The target is an EexN family lipoprotein from Enterobacterales, and its binding site spans several helices and the neighbouring loops.

Target sequence: MKKTLVTLIFIPLFLLTGCEDKYSKEWFIKNHDEMIAKYTECLLDHSWSEQICQNAKNAMKQERGQPDVEKGRKAAFDALKKQIATQKVPDLNHF

The starting design is a helical minibinder of 64 residues: SKREIVLREIRRIVRRVRAAGGPAARYSDDFDIEEATEVALDVLDETGNVELAVQVARHILVPQ

Folding the sequences together gives this model.
């Protein structure tokens, strides 16, 4: 009696896990809150050389114009302005 | 003028980043330059502070 040929295991797993790599550009496009948070972190940490930061930046460029994205972008730059005004950027008196 | 100084310093930053080449060059496409310029000029208008405006632009454009 061999009625155990049920092969529906893989389909639910694909739907549940999502198909896109976390922190990819495409993932950020679908996850605006995470995109904005990572963009802001990268901006404040000055860590643009990291691939995750590039992915968030490129997603931001594509998603520009949407209300939540524009609001998050402006908030990120406001945070940067405050950081620079109250903390040193690269040491100006190095010599 | 203060505006001309800010714009000149941004062009200098862009030239330096592009001369470094490699991965750094992809941080200075025309879209990034336009964004950095917009933000820097907003800072200049809000504060009158050329150094602050230039530093903000540098943070946007320079990879680290």
């Amino acid at each position: 009696m061999k009625k155990t040929l049920v092969t529906l295991i893989f389909i639910p797993l694909f739907l549940l896990t999502g198909c896109e790599d976390k922190y990819s550009k495409e993932w950020f496009i679908k996850n605006h809150d995470e995109m904005i948070a990572k963009y802001t972190e990268c901006l404040l940490d000055h860590s643009w050389s990291e691939q995750i930061c590039q992915n968030a930046k490129n997603a931001m460029k594509q998603e520009r114009g949407q209300p939540d994205v524009e609001k998050g972008r402006k908030a990120a730059f406001d945070a940067l302005k405050k950081q620079i005004a109250t903390q040193k950027v690269p040491d100006l008196n190095h010599f | 003028s203060k505006r001309e100084i800010v714009l000149r310093e941004i062009r200098r930053i862009v030239r330096r980043v592009r001369a470094a080449g490699g991965p750094a060059a992809r941080y200075s496409d025309d879209f990034d330059i336009e964004e950095a310029t917009e933000v820097a000029l907003d800072v200049l208008d809000e504060t009158g502070n050329v150094e602050l405006a230039v530093q903000v632009a540098r943070h946007i454009l320079v990879p680290q």

The site includes a loop around target His46 and Trp48, a helical surface running from Gln54 to Ala85, and a tail ending at Phe95. All structures and changes in binding described here are computed predictions, with nothing measured.

Are Glu9Tyr, Ala24Ser and Glu51Thr together likely to reinforce the interaction? No, predicted binding stays about level, so the start remains the working design. None of the original residues has a steady target contact. Tyr9 in binder helix 1 now grazes target Leu92, Thr51 in helix 4 rests against target Val89 and Leu92, and Ser24 in helix 2 finds no partner.

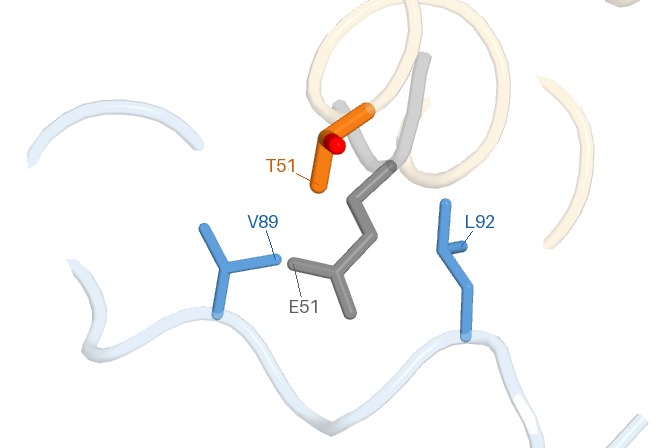
Glu51Thr beside target Val89 and Leu92, with the old side chain gray, the new one orange and target residues blue. Here and below, any dashes link polar atoms that lie close in one sampled model; some don't hold up in repeat predictions, and the text doesn't count them.

True or false: Glu35Arg would boost affinity? False; predicted affinity falls sharply, and the swap is dropped. Glu35 in binder helix 3 forms salt bridges with target Arg64 and Arg73 and lies against Phe77. The arginine variant cannot be placed reliably on the target, plausibly because it brings a positive charge to an already positive patch.

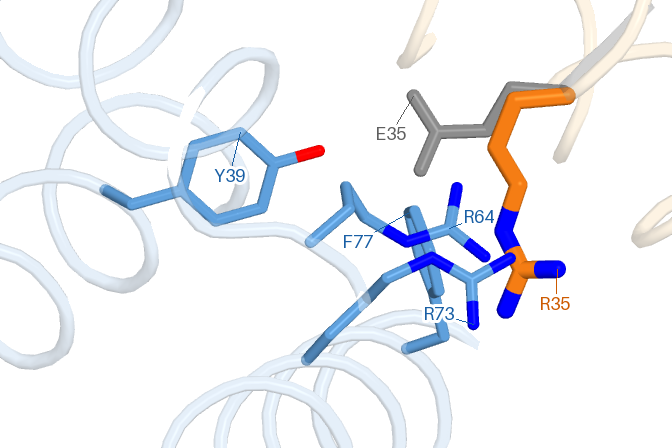
Glu35Arg, overlaid on the earlier pose, near target Arg64, Arg73 and Phe77.

Should Tyr27Trp go forward into affinity maturation? It is optional; modelled binding seems unaffected, and tyrosine stays. From helix 2, Tyr27 hydrogen-bonds to the backbone of target Trp48 and touches Trp48, Ser49 and Gln54. Tryptophan keeps only the Gln54 contact, which suggests that the others are dispensable here.

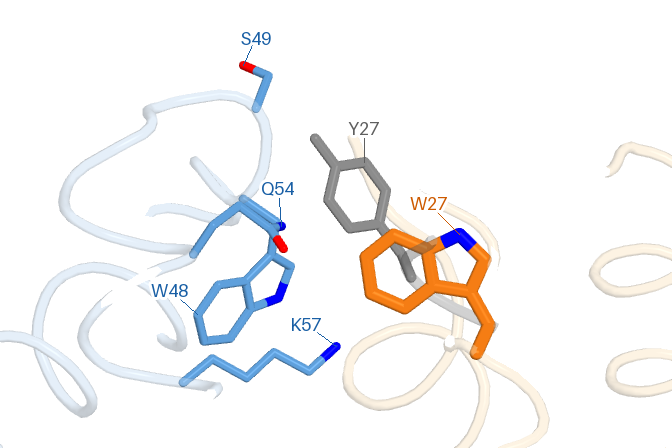
Tyr27Trp with target Trp48, Ser49, Gln54 and Lys57.

Does combining Phe31Gln, Asp32Asn and His59Asn favour binding or disfavour it? The prediction disfavours it, and none is kept. In helix 3, position 31 trades packing against target Lys61 and Arg64 for a backbone hydrogen bond to Lys61, while position 32 trades salt bridges with target Lys57 and Lys61 for a hydrogen bond to Lys57. In helix 4, Asn59 hydrogen-bonds to target His46 but loses histidine's contacts with Trp48, Leu80 and Ile84. The binder also shifts, and no single swap can be blamed.

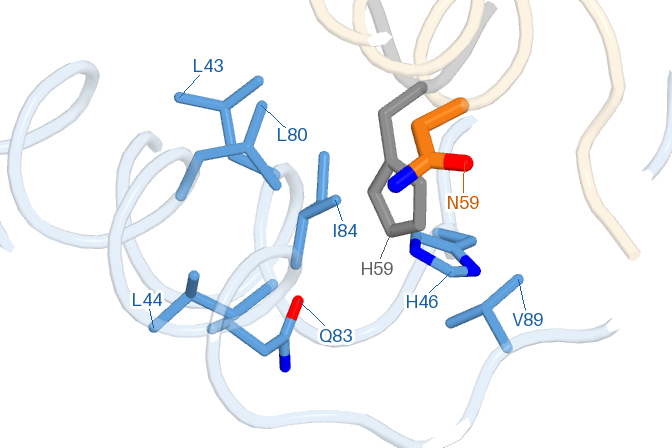
His59Asn among target His46, Leu80 and Ile84.

Is Glu9Tyr alone likely to strengthen the interaction? Yes, predicted binding improves, and this becomes the working design. Where glutamate had no steady partner, the tyrosine ring lies against target Leu92 and Phe95, a reasonable match for these hydrophobic tail residues. Binder Arg16 also gains a hydrogen bond to the Phe95 backbone. In the first trial, one or both companion swaps apparently cancelled this benefit.

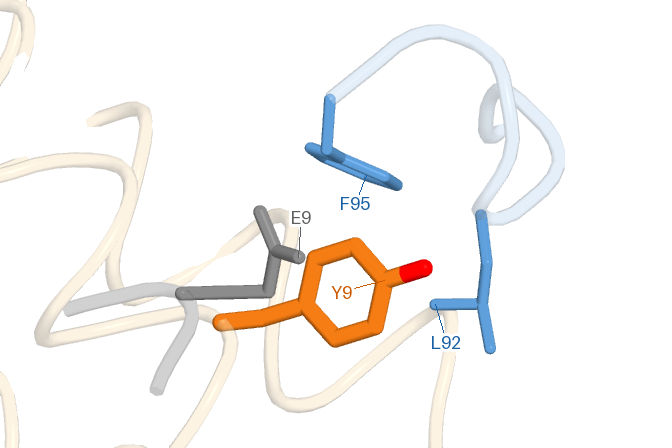
Glu9Tyr with target Leu92 and Phe95.

True or false: Pro63Glu would raise affinity? False; computed affinity goes down, so proline stays. In the binder's end loop, Pro63 sits against target His46, whereas glutamate only brushes the stretch from His46 to Ser49. Proline's rigid ring may hold this end of the binder in a more useful shape.

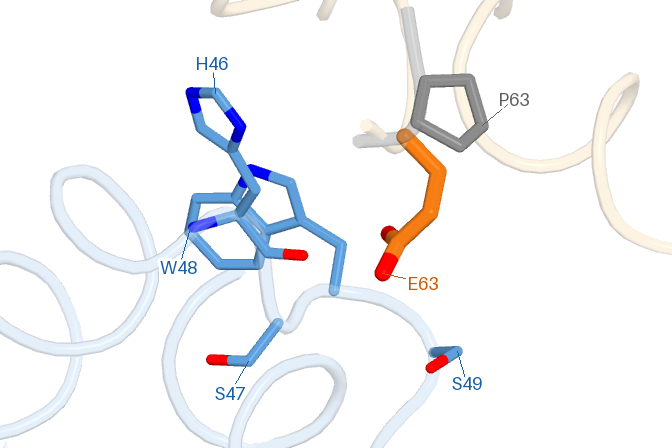
Pro63Glu beside target His46, Ser47, Trp48 and Ser49.

Should Val54Glu be carried forward? No; it is predicted to undermine binding. Val54 in binder helix 4 touches target Phe95, while glutamate makes no lasting contact. Binder Tyr9 and Val50 also lose their hold on the target's tail, suggesting that a charge disrupts this hydrophobic cluster.

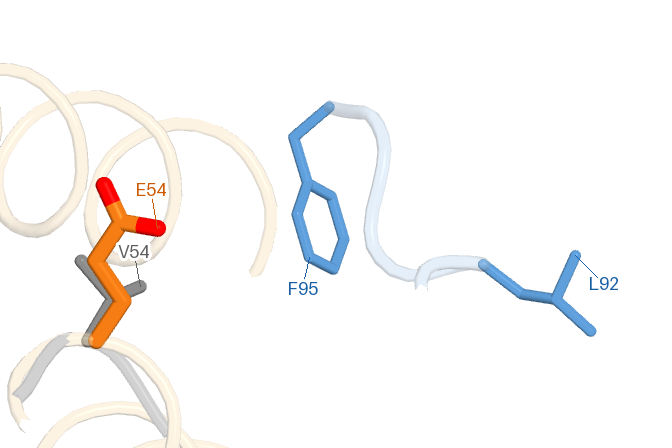
Val54Glu near target Leu92 and Phe95.

Does Glu51Leu help binding or hinder it? It hinders it in the model, and is set aside. Glu51 in helix 4 rests against target Asp91 and Leu92. Leucine keeps only Leu92, and binder Tyr9 and Val50 lose their own contacts with that residue. A greasier side chain here seems to unsettle the packing around it.

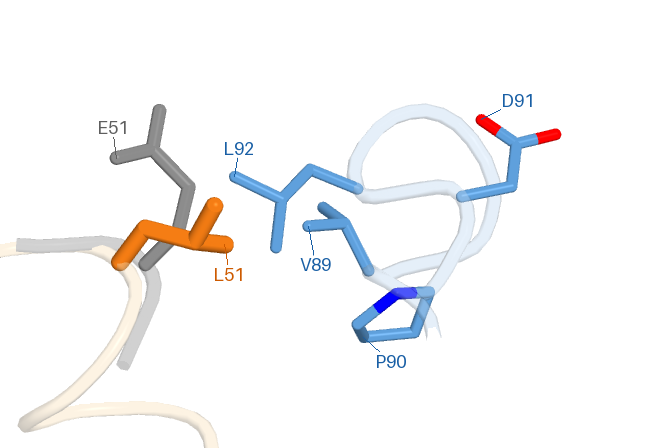
Glu51Leu alongside target Val89, Pro90, Asp91 and Leu92.

Is Val56Asn likely to reinforce the interaction? Yes, the predicted gain is large, and Asn56 joins Tyr9 in the working design. Both valine and asparagine touch target Ile84 from helix 4, so the local contact does not explain the result. Elsewhere, binder Asp42 gains a salt bridge with target Lys81, binder Glu38 meets target Phe77, and binder Ile60 moves from target Phe77 to Leu43. The benefit may come from these wider adjustments.

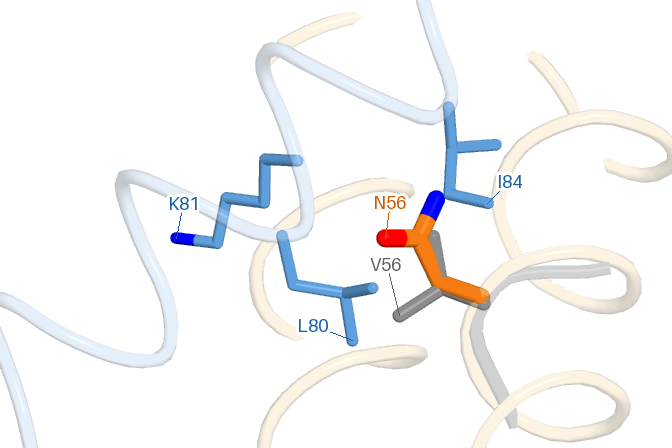
Val56Asn with target Leu80, Lys81 and Ile84.

True or false: His59Asp would increase affinity? False; expected affinity drops steeply, and histidine is retained. Binder His59 hydrogen-bonds to the backbone of target Leu43 and Leu44 and nestles against Leu80 and Ile84. Aspartate keeps that packing and bonds to target His46, but loses the bonds to Leu43 and Leu44. One likely reason is that histidine can donate a hydrogen bond to a backbone carbonyl, which a charged aspartate cannot.

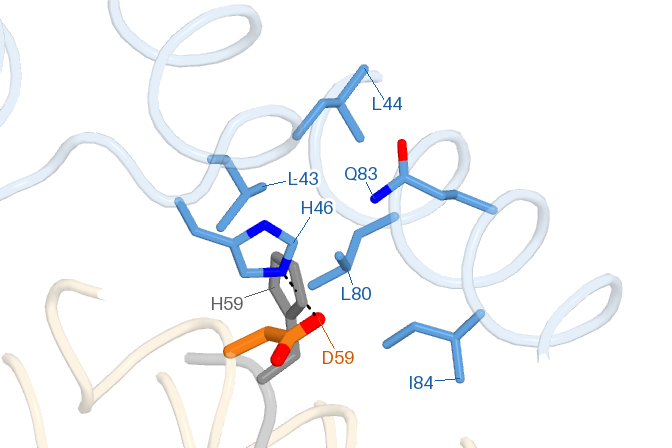
His59Asp among target Leu43, Leu44, His46, Leu80 and Ile84.

Does Phe31Asn belong in an affinity-maturation round? It is optional; predicted binding hardly moves, and the working design is unchanged. Binder Phe31 lies along target Lys57, Lys61 and Arg64, while asparagine has no steady contact. Binder Asp32 gains a salt bridge with target Lys61 as binder Glu38 loses one with target Arg73. The aromatic ring appears unnecessary.

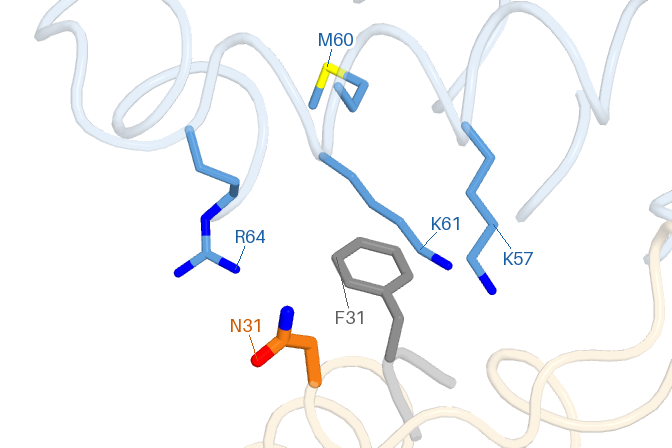
Phe31Asn near target Lys57, Lys61 and Arg64.

Does Glu38Arg favour binding or disfavour it? It strongly disfavours predicted binding and is dropped. Glu38 in helix 3 pairs with target Arg73 and touches Phe77. With arginine, no dependable binding arrangement emerges. As at binder position 35, repulsion between positive charges is the likely cause.

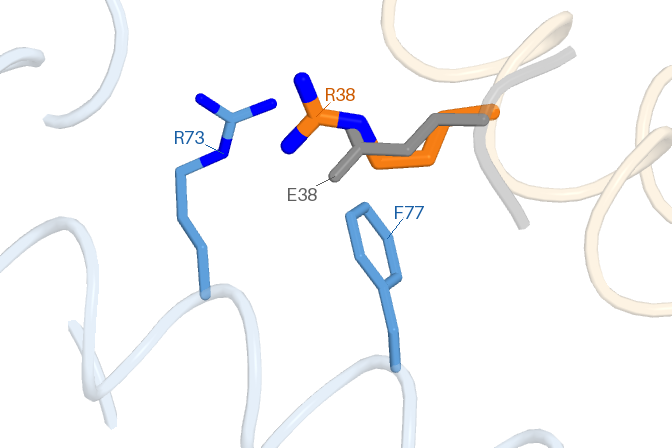
Glu38Arg with target Arg73 and Phe77.

Are Arg12Lys, Asp42Thr and Leu61Phe together likely to tighten the interaction? No, it is predicted to be far weaker, and none is kept. In helix 1, Lys12 loses arginine's hydrogen bond to the backbone of target Phe95. In helix 3, Thr42 touches target Leu80 and Lys81 but gives up the Lys81 salt bridge. In helix 4, Phe61 loses leucine's faint contact with target His46. The binder shifts and its Tyr9 leaves the tail, though each swap's share of the damage is unclear.

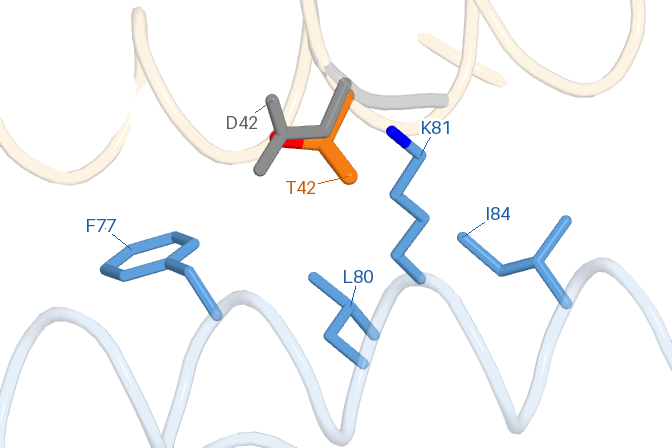
Asp42Thr near target Phe77, Leu80, Lys81 and Ile84, with the old binder overlaid on the new pose.

True or false: Asn56Glu would boost affinity? False; modelled affinity falls a long way, so asparagine stays. Glutamate keeps the contact with target Ile84, adds Leu80 and hydrogen-bonds to His46. However, the pose shifts, and binder Tyr9 and Arg16 lose contacts with the target's tail. Accommodating a longer, charged side chain seems to cost more than the local gains repay.

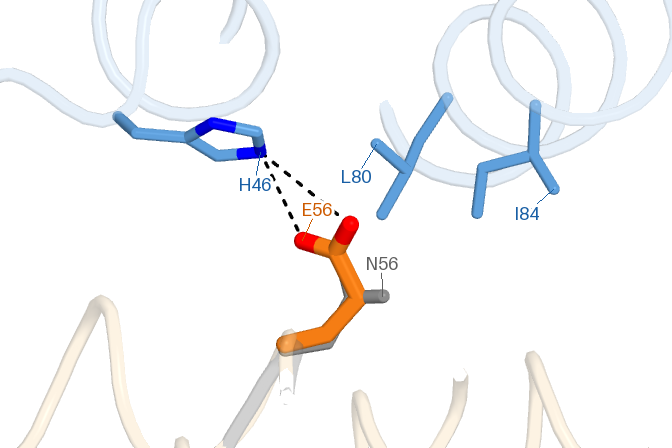
Asn56Glu near target His46, Leu80 and Ile84, with the old binder overlaid on the new pose.

Should Phe31Asp, Glu35Asp and Val62Met go forward together? Yes; they are predicted to improve binding, and all three enter the working design. Binder Asp31 forms a salt bridge with target Arg64, where phenylalanine offered only packing. Binder Asp35 loses glutamate's hydrogen bond to target Tyr39 but keeps Arg73 and Phe77 and adds a bridge to Arg64. In the end loop, Met62 makes the same backbone hydrogen bond to target His46 as valine. Better charge pairing is a plausible explanation, although no swap is tested alone.

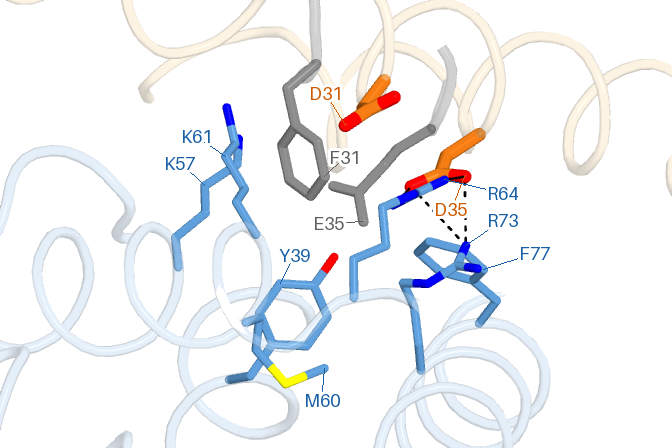
Glu35Asp and Phe31Asp with target Tyr39, Lys61, Arg64, Arg73 and Phe77.

Does Asn56Tyr work for binding or against it? Heavily against it, the model predicts, and asparagine remains. Both side chains touch target Leu80, Lys81 and Ile84, and tyrosine adds a hydrogen bond to the Lys81 backbone. Yet binder Tyr9 loses its contacts with target Leu92 and Phe95. The bulky ring may be hard to fit while the tail stays engaged.

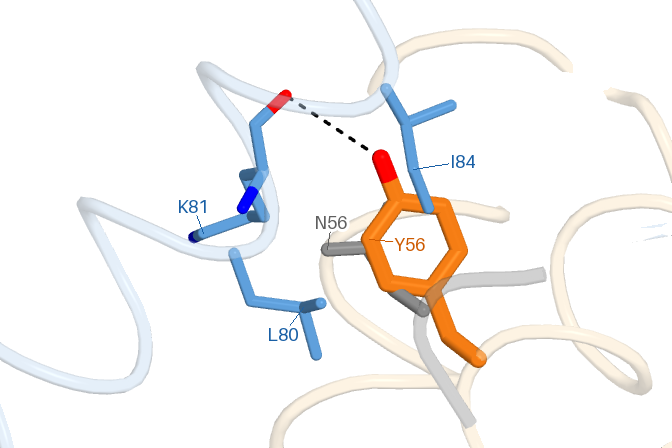
Asn56Tyr beside target Leu80, Lys81 and Ile84.

The best design overall carries Glu9Tyr, Phe31Asp, Glu35Asp, Val56Asn and Val62Met, and is predicted to bind far better than the start.

Final sequence: SKREIVLRYIRRIVRRVRAAGGPAARYSDDDDIEDATEVALDVLDETGNVELAVQNARHILMPQ

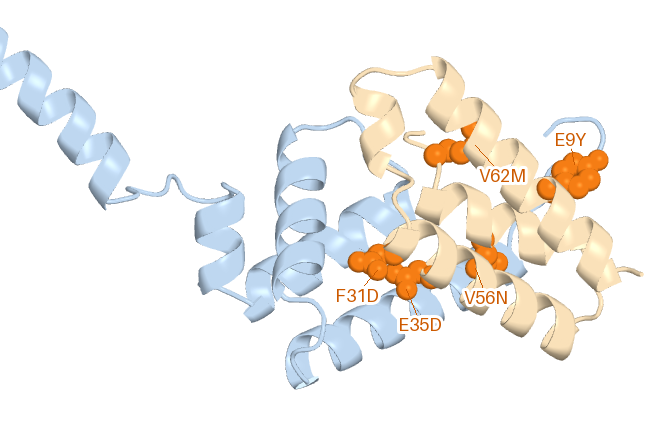
The final complex, with the target pale blue, the binder pale orange and side chains that differ from the start shown as orange spheres.

Against this target, the predictions favour an acidic face on binder helix 3. Aspartates at 31, 32, 35 and 42 meet target Lys57, Lys61, Arg64, Arg73 and Lys81. Arginine at binder position 35 or 38 is best avoided, while position 31 is more forgiving.

The predictions also favour a hydrophobic hold on target Leu92 and Phe95, supplied by binder Tyr9, Val50 and Val54, with Arg16 bonding to the tail's backbone. Glutamate at 54 and leucine at 51 both appear to loosen that hold.

Near target Leu80 and Ile84, the preferred binder residues are histidine at 59, rather than aspartate, and a compact, neutral, polar asparagine at 56, rather than valine, glutamate or tyrosine. Beside the target's His46 loop, proline suits binder position 63 better than glutamate, and position 27 accepts tyrosine or tryptophan. Throughout, a swap is best judged across the whole interface, since an added local contact can come with lost contacts elsewhere and weaker predicted binding.